# Shaping a nanobody against a helical face of FliT

A tryptophan offered its broad ring from a helix of FliT, a flagellar protein of Insolitispirillum peregrinum, among other aromatic, acidic and basic side chains. This surface was the target for a nanobody (VHH) of 125 residues. None of these binders was made or assayed, so every structure and binding effect here is a computed prediction.

Target sequence: MITIEDLSKEELAMLVRKLLACDESIARLITEWDLLDVRAAVLRGRMDRAWLACSRASELVEALSRKPNVNPQTWKRAMNKEERLFAEWQRLREQRDTVVDALNAAFDRMVGGDDVRH

Starting nanobody: QVQLQESGGGLVQAGGSLRLSCAASGHTLSIDAMGWFRQAPGKEREFVGAIHLYGGSTSYADSVKDRFTISRDNAKNTVYLEMNNLKPEDTAVYYCAADRGPTRRNYLPEDGDYWGQGTQVTVSS

Predicted starting complex, target first:
């Protein structure tokens, strides 16, 4: 018995395309807000993992900084790894900020565009 | 804009426990860390601890390590400070803080973006 959880990423993408092609009413219900929300959720998972990796690298650098006789190459490799992981975190944060700005703008248009005093 | 609301402060005897809550509302998706500072009368405000909202890693001041625990409930946008084995020197106004751009080593800067009003914790002898 095959379930959705058994499908690969490629198979899931094909399934979505087939559903959208077969039913225009489903396609019309999917808004830009929904797509942005999915993008934000995927980014959330990537950001969780990226920060944990960066945090672990920072802990190693901190631990090495307290030792008096650290091999300089060991120190340099740890520092370089932390810099790369923090840069990756910053890159993902910028992507998240772009998505959040778009979501907030879409929400503000929905509330403010009707010009309804509630 | 982000609004922070603390609760749970009060009077407790030394050796006791207290749990503070900080609920975040507003545009919370753009903050990266939440946590706690405290300020005793006549002293500078000091960092207590923080939790990173992505991945959940925590950082604590040495003076409270092993006694205080920070956790969060993602569904409620709420961060908790569980304080155990309280001492009279823990007496202070406790402030919740949140920030959009923590550094890799300082989850919450002292001049960060968002602050709560503070809640009084008093530990009696």
């Amino acid at each position: 018995m095959i379930t959705i959880e058994d499908l690969s990423k490629e198979e899931l993408a094909m399934l979505v395309r087939k559903l959208l092609a077969c039913d225009e009413s489903i396609a019309r219900l999917i808004t830009e807000w929904d797509l942005l929300d999915v993008r934000a959720a995927v980014l959330r998972g990537r950001m969780d993992r990226a920060w944990l990796a960066c945090s672990r690298a920072s802990e190693l650098v901190e631990a090495l900084s307290r030792k008096p006789n650290v091999n300089p190459q060991t120190w340099k490799r740890a520092m370089n790894k932390e810099e790369r992981l923090f840069a990756e975190w910053q890159r993902l944060r910028e992507q998240r900020d772009t998505v959040v700005d778009a979501l907030n703008a879409a929400f503000d248009r929905m509330v403010g565009g009707d010009d309804v005093r509630h | 804009q982000v609004q922070l609301q603390e609760s749970g402060g009060g009077l407790v005897q030394a050796g006791g426990s207290l749990r503070l809550s900080c609920a975040a509302s507003g545009h919370t998706l753009s903050i990266d860390a939440m946590g706690w500072f405290r300020q005793a009368p006549g002293k500078e405000r000091e960092f207590v601890g923080a939790i990173h909202l992505y991945g959940g890693s925590t950082s604590y001041a040495d003076s409270v390590k092993d006694r205080f625990t920070i956790s969060r409930d993602n569904a409620k946008n709420t961060v908790y400070l569980e304080m155990n084995n309280l001492k009279p020197e823990d007496t202070a106004v406790y402030y919740c803080a949140a920030d959009r751009g923590p550094t890799r080593r300082n989850y919450l800067p002292e001049d960060g973006d968002y602050w709560g009003q503070g809640t009084q914790v008093t530990v009696s002898s």

Numbering is sequential along each chain and follows no antibody scheme. Each candidate was made from, and compared with, the parent sequence, meaning the best design up to that point.

## CDR2 and its neighboring loops

The binder with D32Y+H52Y was predicted to underperform the parent sequence by a wide margin. In the parent, Asp32 of CDR1 formed salt bridges with target Arg93 and Arg96, while His52 of CDR2 lay against target Trp51 and Trp89. The candidate had no reliable pose. Lost charge or added bulk could have been responsible.

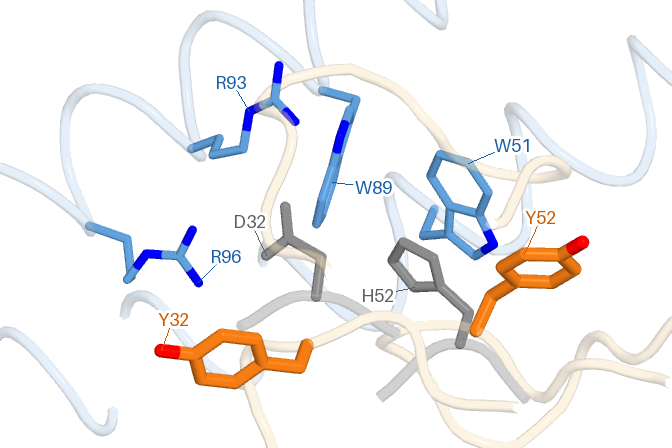
D32Y+H52Y overlaid on the parent pose near target Trp51, Trp89, Arg93 and Arg96, with old side chains gray, new ones orange and target residues blue. Here and below, any dashes link polar atoms that lie close in one sampled model; the text follows the consensus of the predictions, so the two can differ.

When Y54F+G55V was modeled, the complex was strongly destabilized. Binder Tyr54 had rested against target Arg44, Met47 and Trp89 and hydrogen-bonded to Arg96, and the backbone of binder Gly55 had bonded to target Asp48. Phenylalanine lacks the hydroxyl and valine restricts a turn, but no dependable pose emerged to separate these effects.

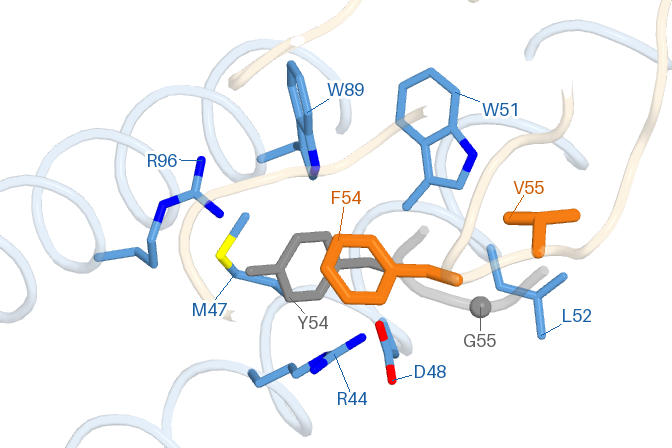
Y54F+G55V with target Arg44, Met47, Asp48, Trp89 and Arg96.

With Y54W, the binder was predicted to bind far less tightly. Its placement became uncertain. Tryptophan is aromatic too, but its larger ring probably could not reproduce tyrosine's fit and its bond to target Arg96.

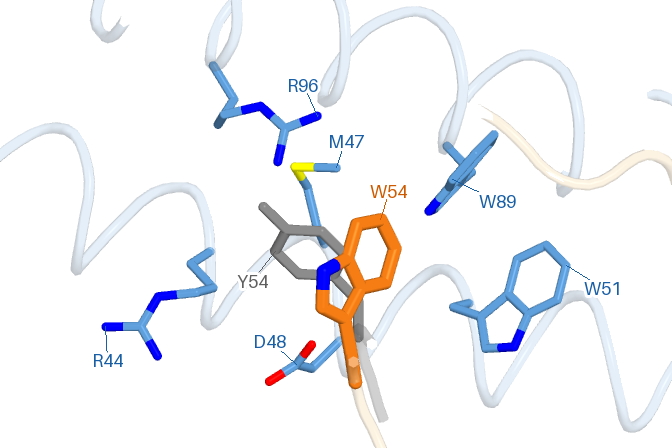
Y54W with target Arg44, Met47, Trp89 and Arg96.

The binder with Y107T was predicted to roughly match the parent sequence. Tyr107 in CDR3 had touched target Trp51 and hydrogen-bonded to Ser55, whereas threonine made no lasting contact. Binder Asn106 gained a hydrogen bond to Trp51, perhaps offsetting the loss. The mutation was not kept.

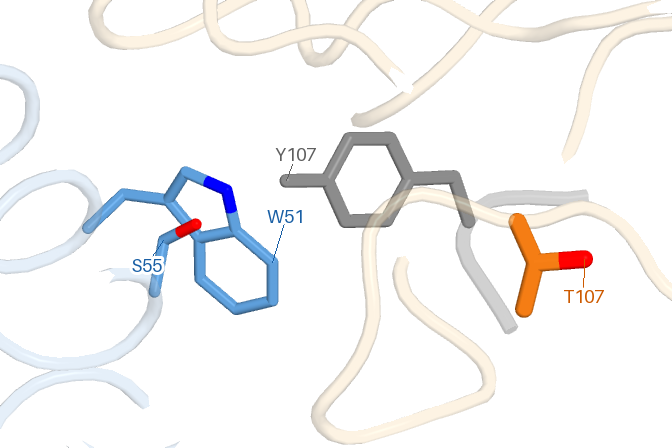
Y107T with target Trp51 and Ser55.

When H52I+R100V was modeled, the complex was destabilized. The mutations removed the histidine ring beside target Trp51 and Trp89 and the CDR3 arginine that paired with target Asp97. With no trustworthy pose, neither could be singled out.

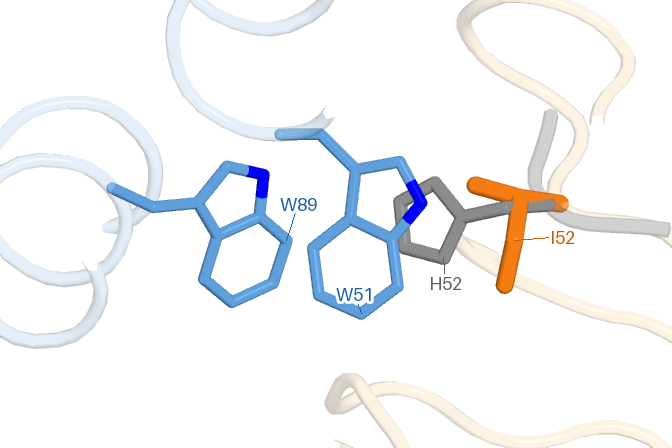
H52I with target Trp51 and Trp89.

With Y54L, the binder was expected to bind much less tightly. No convincing pose was found. Leucine is hydrophobic, but it offers neither a flat ring nor a polar tip for target Arg96, which may explain the result.

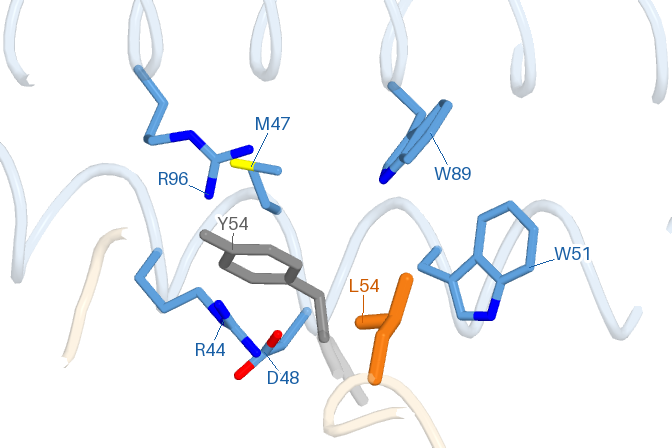
Y54L with target Arg44, Met47, Trp89 and Arg96.

The binder with Y54H+Y107W was predicted to underperform the parent sequence. It shortened the ring near target Met47, enlarged the one near target Trp51 and had no settled pose. The other position 54 results cast suspicion on the histidine, though Trp107 was never tried alone.

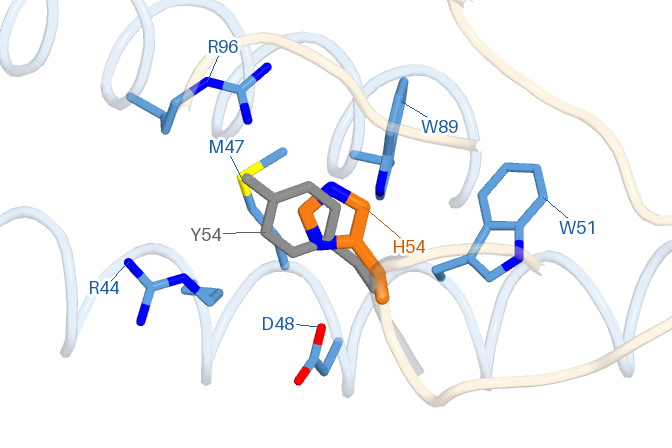
Y54H with target Arg44, Met47, Trp89 and Arg96.

When Y54F was modeled alone, the complex was greatly destabilized. The pose was again unreliable, although only a hydroxyl had been removed. This suggested that binder Tyr54's hydrogen bond to target Arg96 mattered beyond the packing of its ring.

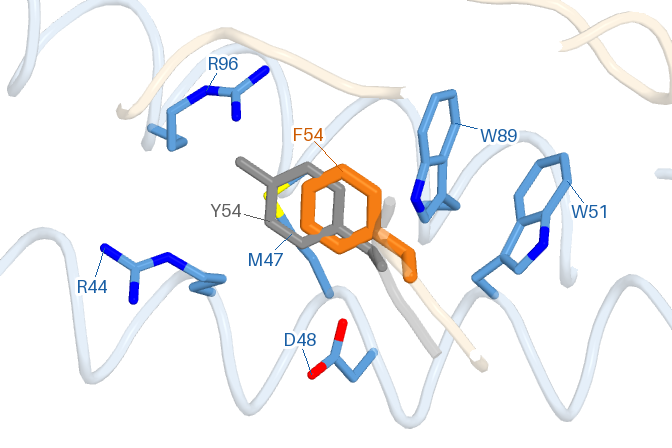
Y54F with target Arg44, Met47, Trp89 and Arg96.

## Position 30 in CDR1

With S30R, the binder was predicted to bind more tightly. Ser30 had only grazed target Arg96 and Val100. Arginine reached farther, lying against target Asp97 and forming a salt bridge with Asp101, so its length and positive charge seemed to suit this acidic patch. The candidate became the parent sequence.

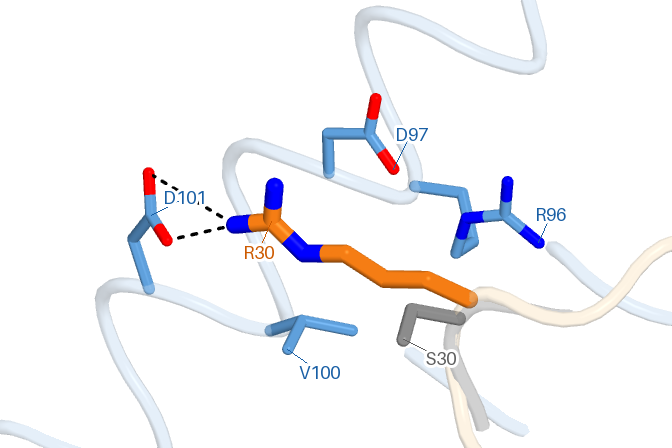
S30R with target Arg96, Asp97, Val100 and Asp101.

The binder with R30T was predicted to fall far short of this new parent. Like serine, threonine merely brushed target Arg96 and Val100. The contacts with Asp97 and Asp101 disappeared, as did binder Asp32's packing against target Trp89. A short, neutral side chain apparently could not engage the acids.

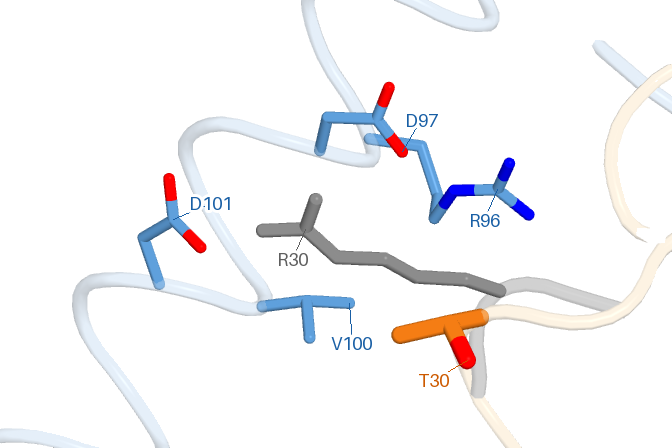
R30T with target Arg96, Asp97, Val100 and Asp101.

## CDR3 and the adjoining loops

When Y54H+R104P was modeled, the complex was severely destabilized. Binder His54 still touched target Arg44 and Met47, but left Trp89 and hydrogen-bonded to Asp48 instead of Arg96. Binder Arg104 had lain against target Glu82 and Phe86, whereas proline met Trp51, Cys54 and Phe86.

Nearby, binder Pro102 and Thr103 gained contacts with target Trp89 and Phe86, respectively. However, binder Asp32 lost its salt bridge to target Arg93, and binder Gly55 its bond to target Asp48. The new packing apparently did not make up for the lost polar links, though neither mutation was isolated.

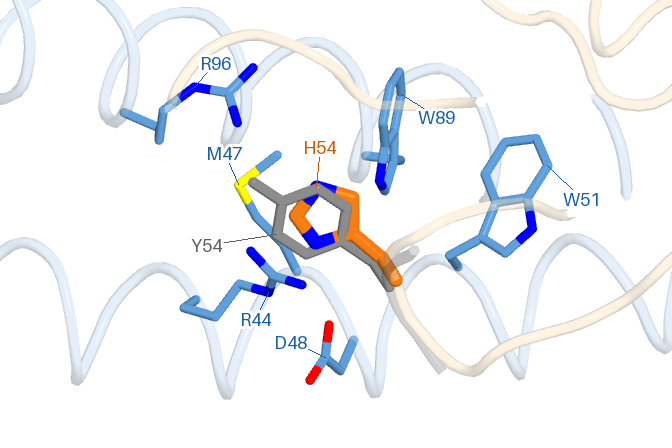
Y54H with target Arg44, Met47, Asp48, Trp89 and Arg96.

With L29F+R105L, the binder was expected to bind far less tightly. In CDR1, Phe29 retained leucine's contact with target Val100 but not its backbone bond to Arg96. In CDR3, Leu105 traded arginine's salt bridge with target Glu82 for packing against Trp51. Binder Arg104 lost target Glu82 and Phe86, and binder Tyr107 no longer leaned on Trp51. Either mutation may have unsettled the interface.

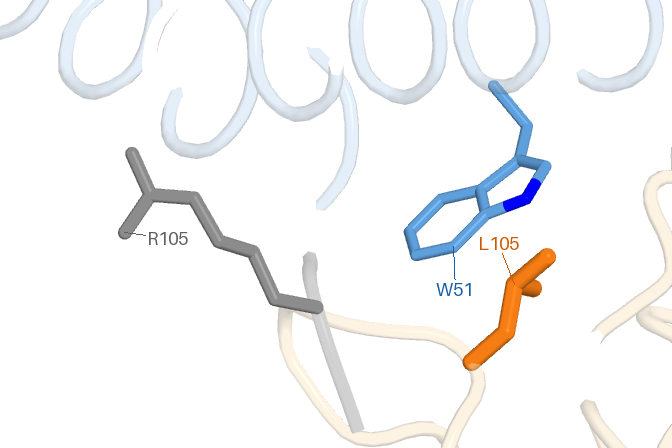
R105L with target Trp51, the old binder overlaid on the new pose.

The binder with R100W was predicted to underperform the parent sequence badly. Binder Arg100 had sat near the like charges of target Arg93 and Arg96, but it also made a backbone bond to Arg93 and a salt bridge with Asp97. Tryptophan gave no credible pose. Any relief from repulsion was probably outweighed by the lost ion pair or the ring's bulk.

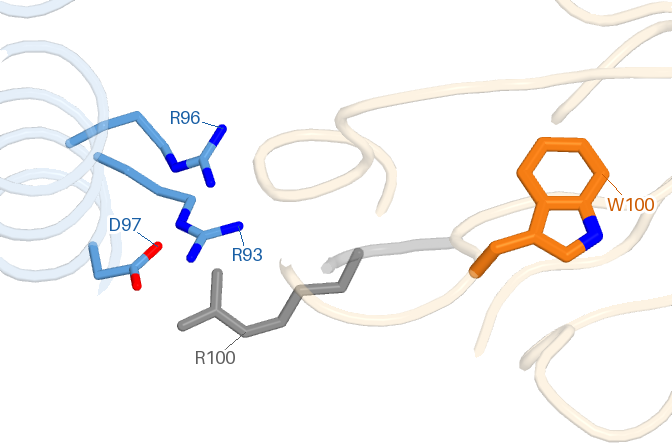
R100W overlaid on the parent pose near target Arg93, Arg96 and Asp97.

## The CDR1 flank, the CDR2 turn and CDR3

When T28W+S57T was modeled, the complex was stabilized. Thr28 in CDR1 had made no persistent contact. Tryptophan nestled against target Trp33, Val100, Leu103, Asn104 and Phe107, and its backbone hydrogen-bonded to Asn104. In CDR2, Thr57 preserved serine's bond to target Trp51.

Binder Leu29 gave up its contacts with target Arg96 and Val100, and binder Arg100 its backbone bond to target Arg93. Covering this largely hydrophobic patch plausibly repaid those losses, although neither mutation was tried alone. Both entered the parent sequence.

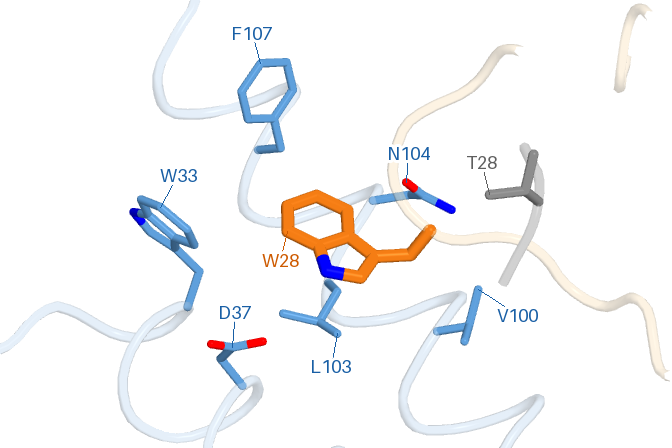
T28W with target Trp33, Val100, Leu103, Asn104 and Phe107, the old binder overlaid on the new pose.

With G55V+R105D, the binder was predicted to bind much less tightly. No firm pose remained. Valine may have strained the turn where glycine bonded to target Asp48, while aspartate put a negative charge where arginine had paired with target Glu82.

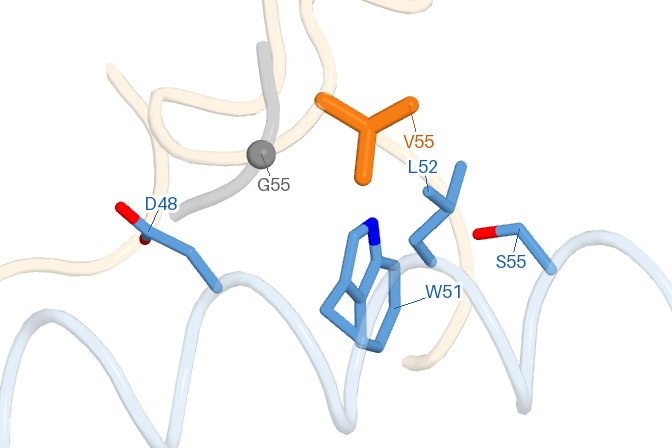
G55V with target Asp48, Trp51, Leu52 and Ser55.

The binder with W28T+R105D was predicted to underperform the parent sequence. Neither new residue held a steady contact, so the packing around target Trp33 and the salt bridge to Glu82 both vanished. Binder Leu29 regained target Arg96 and Val100, while binder Asp32 lost target Trp89. The result fitted a role for Trp28, Arg105 or both.

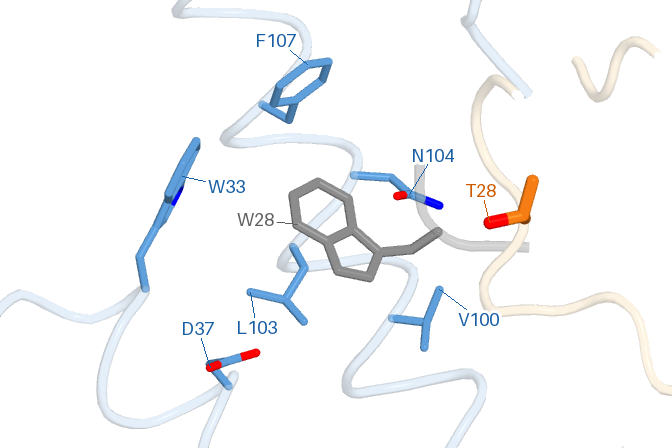
W28T with target Trp33, Val100, Leu103, Asn104 and Phe107.

## The interface as a whole

The best design carried T28W+S30R+S57T. It had a confidently modeled interface and was predicted to bind far better than the starting nanobody.

Final nanobody: QVQLQESGGGLVQAGGSLRLSCAASGHWLRIDAMGWFRQAPGKEREFVGAIHLYGGTTSYADSVKDRFTISRDNAKNTVYLEMNNLKPEDTAVYYCAADRGPTRRNYLPEDGDYWGQGTQVTVSS

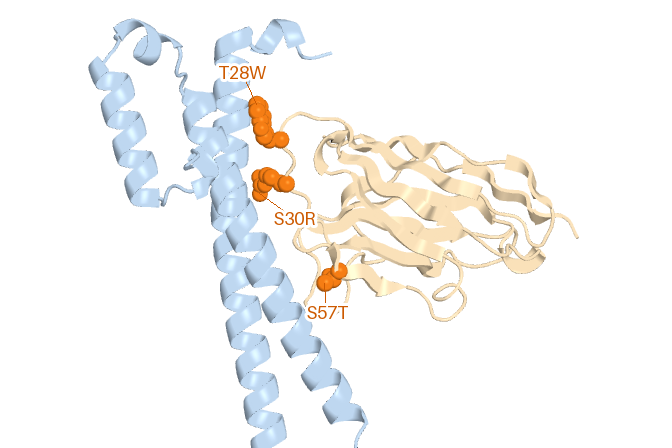
The final complex, with the target pale blue, the binder pale orange and side chains that differ from the start as orange spheres.

The predictions favored tyrosine at binder position 54, with its ring against target Arg44, Met47 and Trp89 and its hydroxyl available to Arg96. They also favored a long, positive side chain at position 30, where arginine ultimately paired with both target Asp97 and Asp101. These preferences rested on single mutations. A large aromatic at position 28, covering the patch around target Trp33 and Phe107, had support only from paired mutations.

Paired mutations also argued for retaining binder Asp32 opposite target Arg93 and Arg96, His52 against the target tryptophans, Gly55 beside target Asp48, and Arg104 and Arg105 near target Glu82. Binder position 107 tolerated threonine, and position 57 bonded to target Trp51 as either serine or threonine. The models disfavored every tested replacement for Tyr54, a short neutral residue at position 30, tryptophan at position 100, and combinations that removed the positive charge facing target Glu82.